The site on this excisionase family DNA binding domain-containing protein from Bacteroidales poses a mixed chemical problem. Exposed hydrophobic side chains on a helix and its adjoining loops sit among serines and a charged arginine, so a nanobody has to cover greasy surface without stranding the polar groups beside it.

Target sequence: MMNRCRNFMEIIPERLYSVSEAARLLDVHRCTIYTYISLSERPLPFIRLLQSDRLSFQGTDLIAFKSAGLPKKGRKRK

Starting nanobody (VHH): QVQLVESGGGLVQAGGSLRLSCAASGISSIIIEMAWYRQDPGKQRALVARILRGGTTKYDDSVKGRFTISRDNAKNTVHLQMNSLKPEDTAVYYCNAFLMDDMKTYWGQGTQVTVSS

Numbering is sequential along each chain, without an antibody scheme. All structures and outcomes here come from computation, and none from experiment.

At the start, the binder's Ile32, Leu52 and Phe98 gather around target Phe46, while its Glu33, Tyr37 and Asn96 make polar contacts with target Arg48. Each round edits the running best, which begins as this design.

## Round 1: Arg53Tyr, Phe98Gln and Met103Leu

In CDR2, binder Arg53 hydrogen bonds to target Ser40 and the backbone of Ser38. In CDR3, Phe98 rests against target Ile37, Phe46, Arg48 and Leu55, and Met103 against target Tyr34. Changing all three is expected to hurt binding. The variant has no reliable pose, so its contacts are unknown. Replacing a central aromatic ring with an amide could be costly, but the edits cannot be separated.

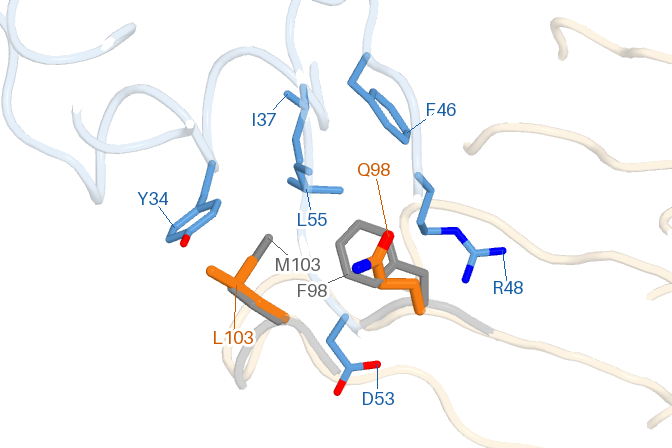
Phe98Gln and Met103Leu laid onto the earlier pose near target Tyr34, Phe46 and Arg48, with old side chains gray, new ones orange and target residues blue. The close-ups each come from a single predicted structure, whose polar contacts are dashed; the discussion ignores those that don't recur across predictions.

## Round 2: Arg53Tyr and Met103Val

This pair alters the binder's hydrogen bond donor to target Ser38 and Ser40, along with its contact to target Tyr34, and leaves Phe98 in place. Computed binding goes down, again without a trustworthy pose. Tyrosine may not reproduce arginine's hydrogen bonds, or valine may be too short to stand in for methionine. The starting design stays.

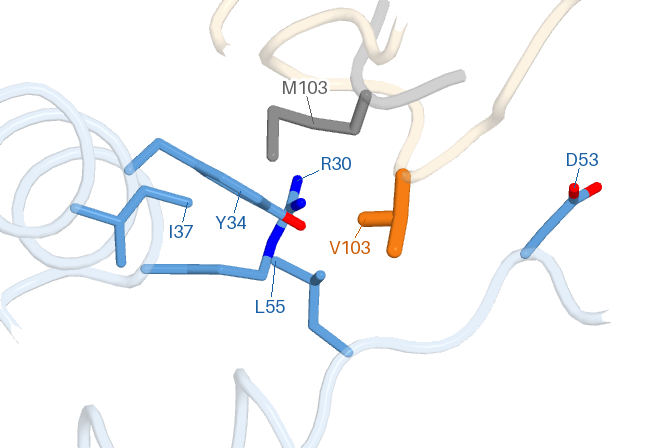
Met103Val with target Tyr34, Ile37 and Leu55.

## Round 3: Gly54Arg

Binder Gly54, in CDR2, only grazes target Ser40. Arginine here is predicted to impair binding, and the complex cannot be placed with confidence. Glycine permits backbone angles that other residues resist, so the loop may need it, or there may be no room for a long side chain.

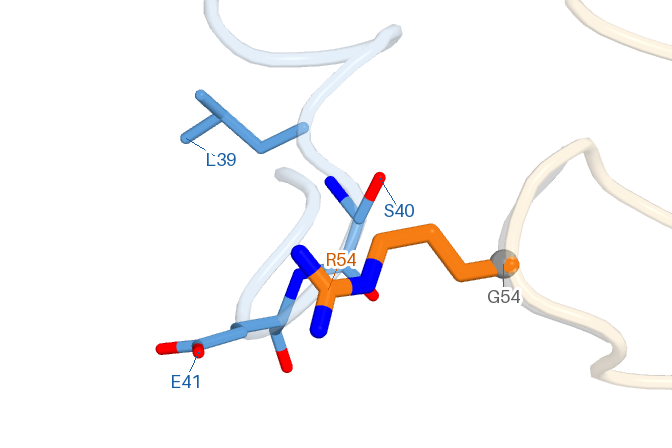
Gly54Arg laid onto the earlier pose beside target Leu39, Ser40 and Glu41.

## Round 4: Ile30Phe

Binder Ile30 lies in CDR1 and has no persistent contact with the target. With phenylalanine, computed binding goes up sharply. The ring packs against target Ser38, probably reaching helix surface that the shorter, branched isoleucine leaves uncovered. Even a small polar residue can offer a packing surface. Ile30Phe joins the running best.

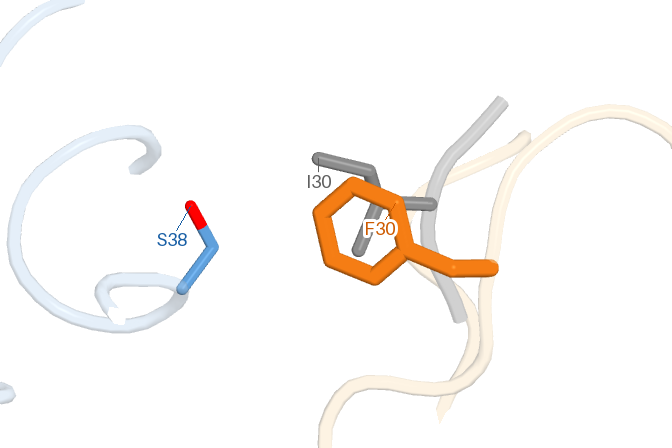
Ile30Phe beside target Ser38.

## Round 5: Glu33Tyr and Ala35Tyr

Binder Glu33 leans on target Phe46 and forms a salt bridge with target Arg48, while nearby Ala35 makes no regular contact. The two tyrosines are expected to reduce affinity greatly, and no dependable pose emerges. They remove the arginine's charge partner and add considerable bulk, either of which could be responsible.

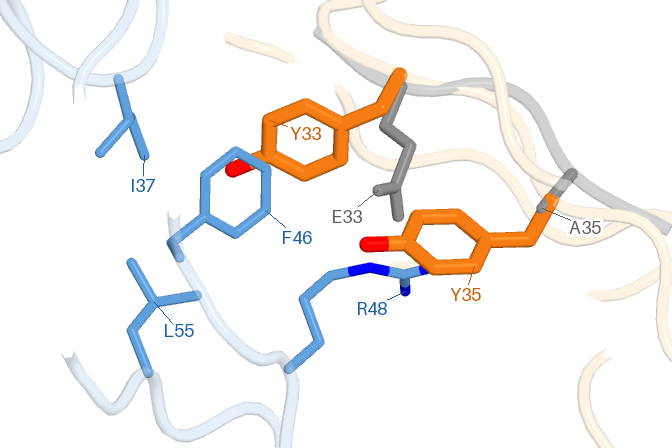
Glu33Tyr and Ala35Tyr laid onto the earlier pose near target Ile37, Phe46 and Arg48.

## Round 6: Leu52Phe and Phe98Thr

Binder Leu52 touches target Pro43 and Phe46, and Phe98 covers target Ile37, Phe46, Arg48 and Leu55. This combination is predicted to impair binding severely, leaving the docking uncertain. Threonine is probably too small to replace the ring at 98, and the extra bulk at 52 may add a problem of its own.

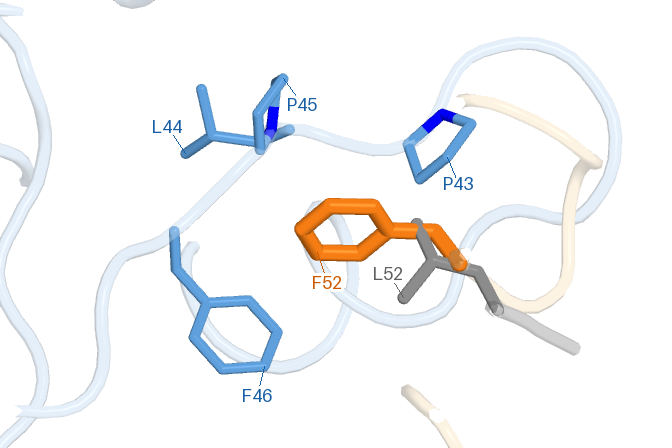
Leu52Phe with target Pro43, Pro45 and Phe46.

## Round 7: Ile32Leu, Thr56Asn and Lys58Arg

Binder Ile32 sits against target Ile37, Ser38 and Phe46, whereas Thr56 and Lys58 in CDR2 have no lasting contacts. Together the edits are expected to enhance affinity, and all three are carried forward.

Leu32 keeps the same partners, Asn56 meets target Pro45, and Arg58 meets target Ile47. Binder Arg50 gains a hydrogen bond to the backbone of target Phe46, and Leu52 now touches Pro45. In exchange, the binder loses hydrogen bonds from Arg53 to target Ser40 and from Thr105 to target Arg48, plus Phe98's contact with target Ile37. Broader CDR2 coverage of the target loop plausibly outweighs these losses, though this round credits no single edit.

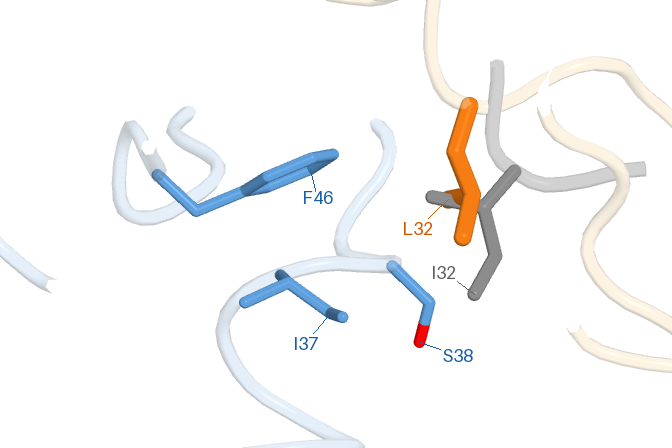
Ile32Leu with target Ile37, Ser38 and Phe46.

## Round 8: Glu33Ser and Leu52Lys

Both binder residues flank target Phe46, with Glu33 also pairing with target Arg48 and Leu52 touching target Pro45. Computed binding drops steeply, and the model settles on no clear pose. The likely trouble is losing the acid, putting a charge against nonpolar rings, or both.

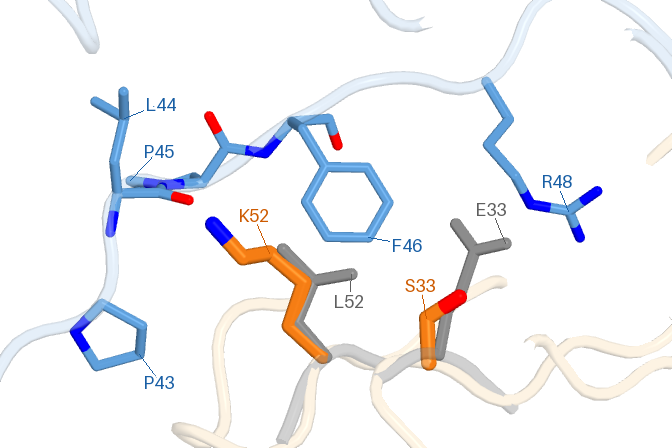
Leu52Lys and Glu33Ser laid onto the earlier pose near target Pro45, Phe46 and Arg48.

## Round 9: Glu33Gln and Asn96Glu

Binder Glu33 supplies the salt bridge to target Arg48, and Asn96 in CDR3 hydrogen bonds to the same arginine. Swapping acid and amide leaves predicted binding about the same, so the running best stands. Glu96 takes over the salt bridge, Gln33 still packs against target Phe46, and binder Thr105 regains its hydrogen bond to Arg48. The arginine appears to accept a carboxylate from either position.

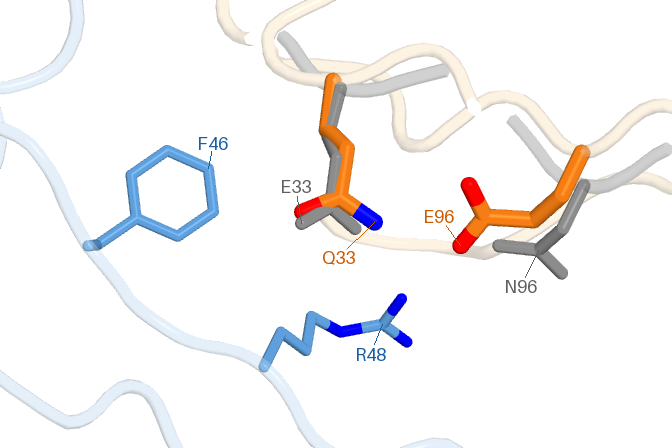
Glu33Gln and Asn96Glu with target Phe46 and Arg48.

## Round 10: Arg58Lys and Asn96Leu

Binder Arg58 lies against target Ile47, and Asn96 hydrogen bonds to target Arg48. These edits are expected to hurt binding badly. Lys58 holds no stable contact, and Leu96 touches the arginine but cannot hydrogen bond to it. The binder also loses Arg53's bond to the target Ser38 backbone and Asn56's contact with target Pro45, suggesting a wider loosening.

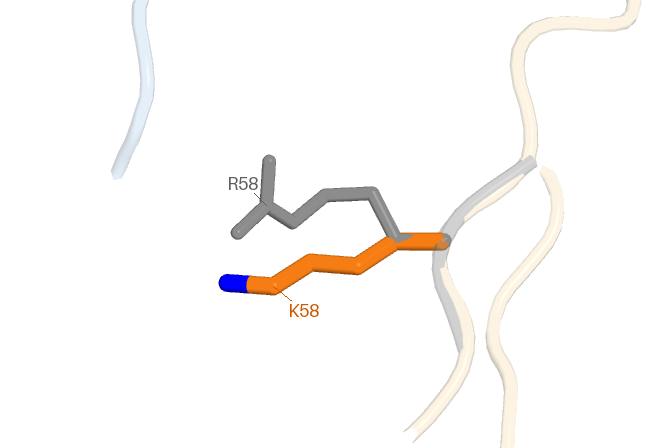
Arg58Lys, with the old binder laid onto the new pose and no target residue near enough to draw.

## Round 11: Arg58Lys

Here the binder's contact with target Ile47 is edited alone. The change is expected to reduce affinity. Lysine still touches Ile47, and binder Thr105 gains hydrogen bonds to target Arg48 and Asp53, so the contacts do not explain the decline. Arginine's flat guanidinium may simply pack better. The result supports Arg58 as a contributor in round 7 and suggests that Asn96Leu deepens the loss in round 10.

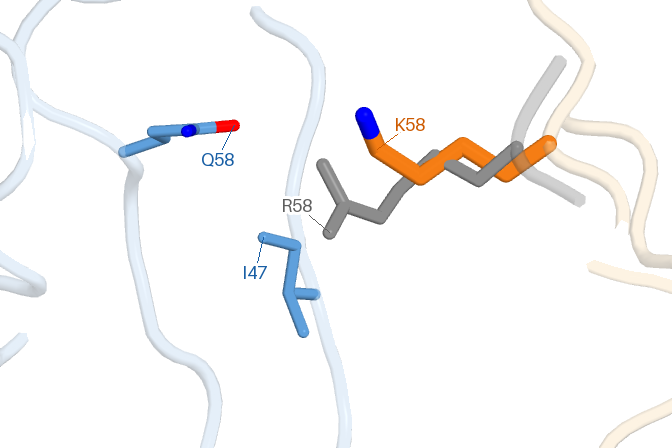
Arg58Lys with target Ile47 and Gln58.

## Round 12: Leu32Ser

Binder Leu32 contacts target Ile37, Ser38 and Phe46. Computed binding holds roughly steady with serine, and the running best keeps leucine. Ser32 retains only Phe46, while binder Met100 picks up target Ile37 and Leu55, and Met103 leaves target Tyr34. CDR3 seems to compensate for the smaller side chain.

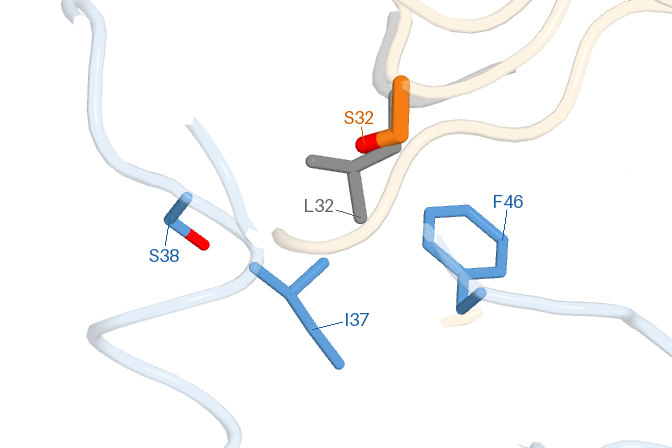
Leu32Ser with target Ile37, Ser38 and Phe46.

## Round 13: Asn96Tyr and Phe98Gln

Binder Asn96 hydrogen bonds to target Arg48, and Phe98 now packs against target Phe46, Arg48 and Leu55. Replacing both is predicted to impair binding heavily, with no credible pose to inspect. Tyrosine may crowd the arginine, and glutamine is probably a poor match for the hydrophobic patch. Neither is tested alone.

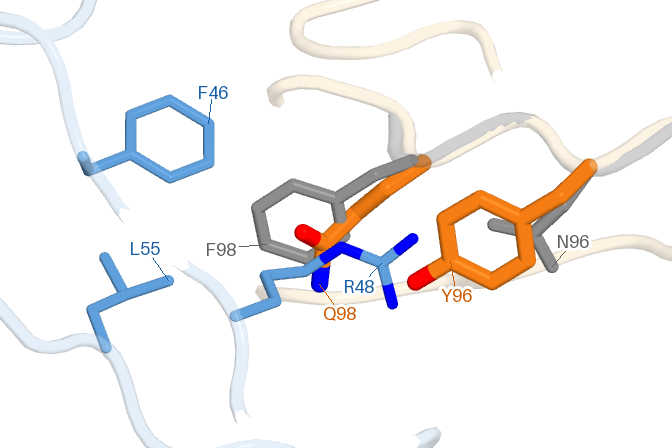
Phe98Gln and Asn96Tyr laid onto the earlier pose near target Phe46, Arg48 and Leu55.

## Round 14: Met100Lys and Thr105Ser

In CDR3, binder Met100 rests on target Ser38, and Thr105 just brushes target Arg48. The pair is expected to help binding, and both edits enter the running best. Lys100 keeps the packing and adds a hydrogen bond to Ser38, while Ser105 remains marginal. A long chain with a polar tip suits an exposed serine, making lysine the likelier contributor, although no variant isolates it.

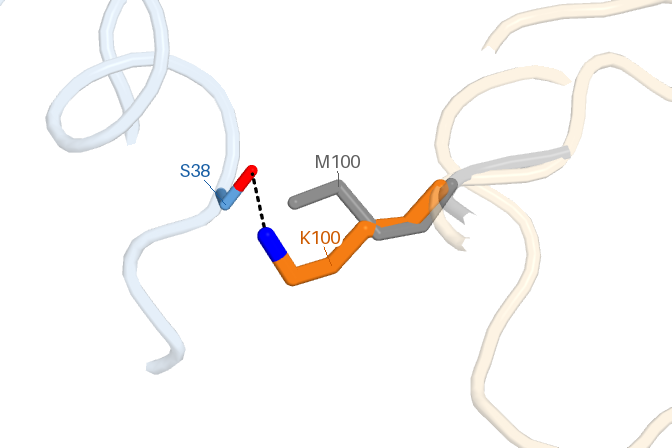
Met100Lys beside target Ser38.

## Round 15: Glu33Arg

This edit reverses the charge of the binder residue that touches target Phe46 and pairs with target Arg48. Computed binding goes down dramatically. The nanobody adopts a different pose, with Arg33 hydrogen bonding to target Thr60 and forming a salt bridge with target Asp61. Repulsion from Arg48 probably disfavors the original arrangement, and the new contacts do not make up for it.

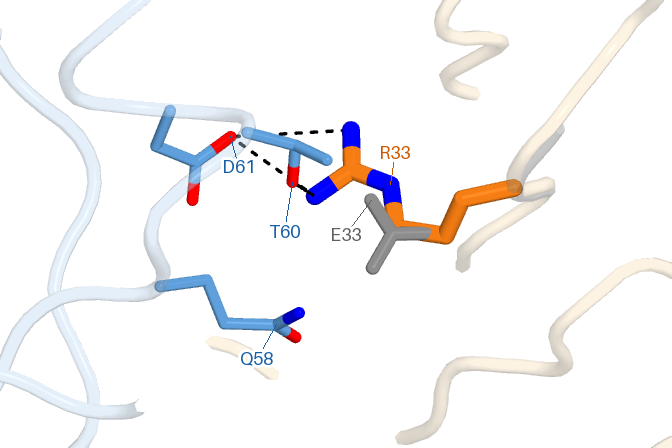
Glu33Arg with target Gln58, Thr60 and Asp61, the old binder laid onto the new pose.

## Round 16: Leu52Tyr and Phe98Thr

Binder Leu52 covers target Pro45 and Phe46, and Phe98 spans target Phe46, Arg48 and Leu55. The edits are expected to reduce affinity. Tyr52 keeps both partners and hydrogen bonds to the Phe46 backbone, but Thr98 reaches only Phe46.

Elsewhere, binder Arg58 pairs with target Asp61, and Met103 gains packing on target Ile37 and a backbone hydrogen bond to Arg48. However, the binder loses Glu33's salt bridge, Arg50's bond to the Phe46 backbone and Asn56's contact with Pro45. The new contacts at the edges apparently cannot repay the disruption at the center.

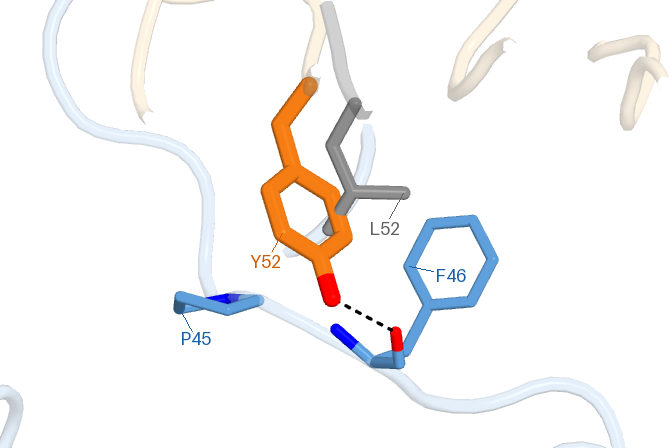
Leu52Tyr with target Pro45 and Phe46.

## Round 17: Asp101Ser and Asp102Asn

Neither of these binder aspartates in CDR3 engages the target consistently. Neutralizing them leaves computed binding essentially unchanged, and the edits are not kept. Ser101 and Asn102 also stay clear of the target, so these charges seem to matter little to the interface.

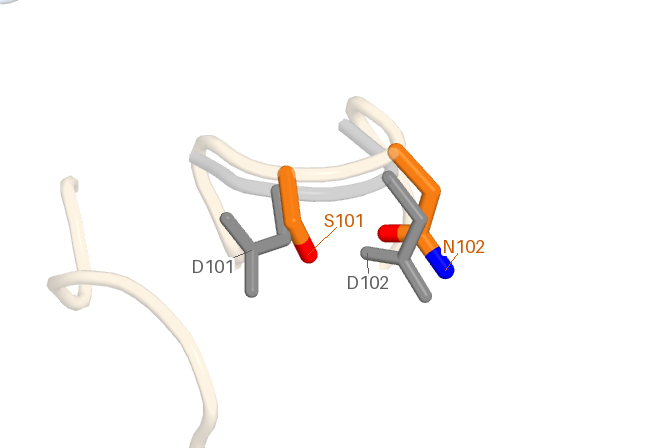
Asp101Ser and Asp102Asn, with no target residue near enough to draw.

## What this target wants

The overall best is the round 14 design, carrying Ile30Phe, Ile32Leu, Thr56Asn, Lys58Arg, Met100Lys and Thr105Ser. It has a confidently modelled interface and is predicted to bind far better than the start.

Final sequence: QVQLVESGGGLVQAGGSLRLSCAASGISSFILEMAWYRQDPGKQRALVARILRGGNTRYDDSVKGRFTISRDNAKNTVHLQMNSLKPEDTAVYYCNAFLKDDMKSYWGQGTQVTVSS

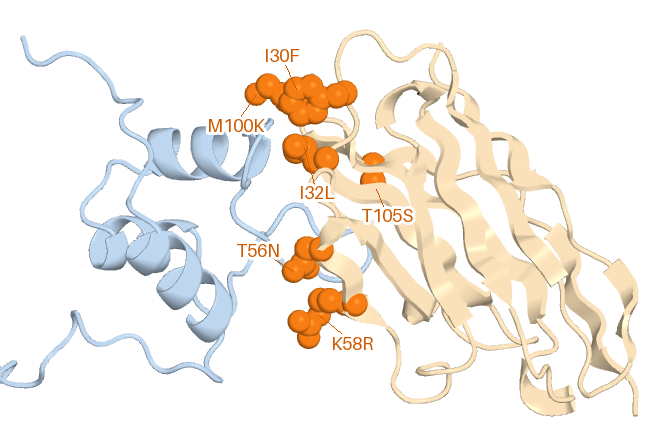
The final complex, with the target pale blue, the binder pale orange and side chains that differ from the start as orange spheres.

The predictions favor a hydrophobic cluster around target Phe46, built from binder Leu32, Leu52 and Phe98. Position 32 tolerates serine, but every variant replacing Leu52 or Phe98 fares worse in the models, always alongside other edits. Beside this cluster, target Arg48 is best met by an acid and a small polar partner, as with binder Glu33 and Asn96.

Around that center, the predictions favor an aromatic ring at binder position 30 against target Ser38, the clearest single gain, and probably a long hydrogen bond donor at 100. Along the target loop they prefer arginine to lysine at binder position 58, against Ile47, with Asn56 on Pro45 and Arg50 bonding to the Phe46 backbone. Binder Arg53, now bonded to the target Leu39 backbone, and Met103, on target Tyr34, are worth retaining on more limited evidence.

The computed results argue against a positive charge at binder position 33, leaving target Arg48 without an acid, bulky replacements at 96, small or polar ones at 98, and arginine in place of Gly54.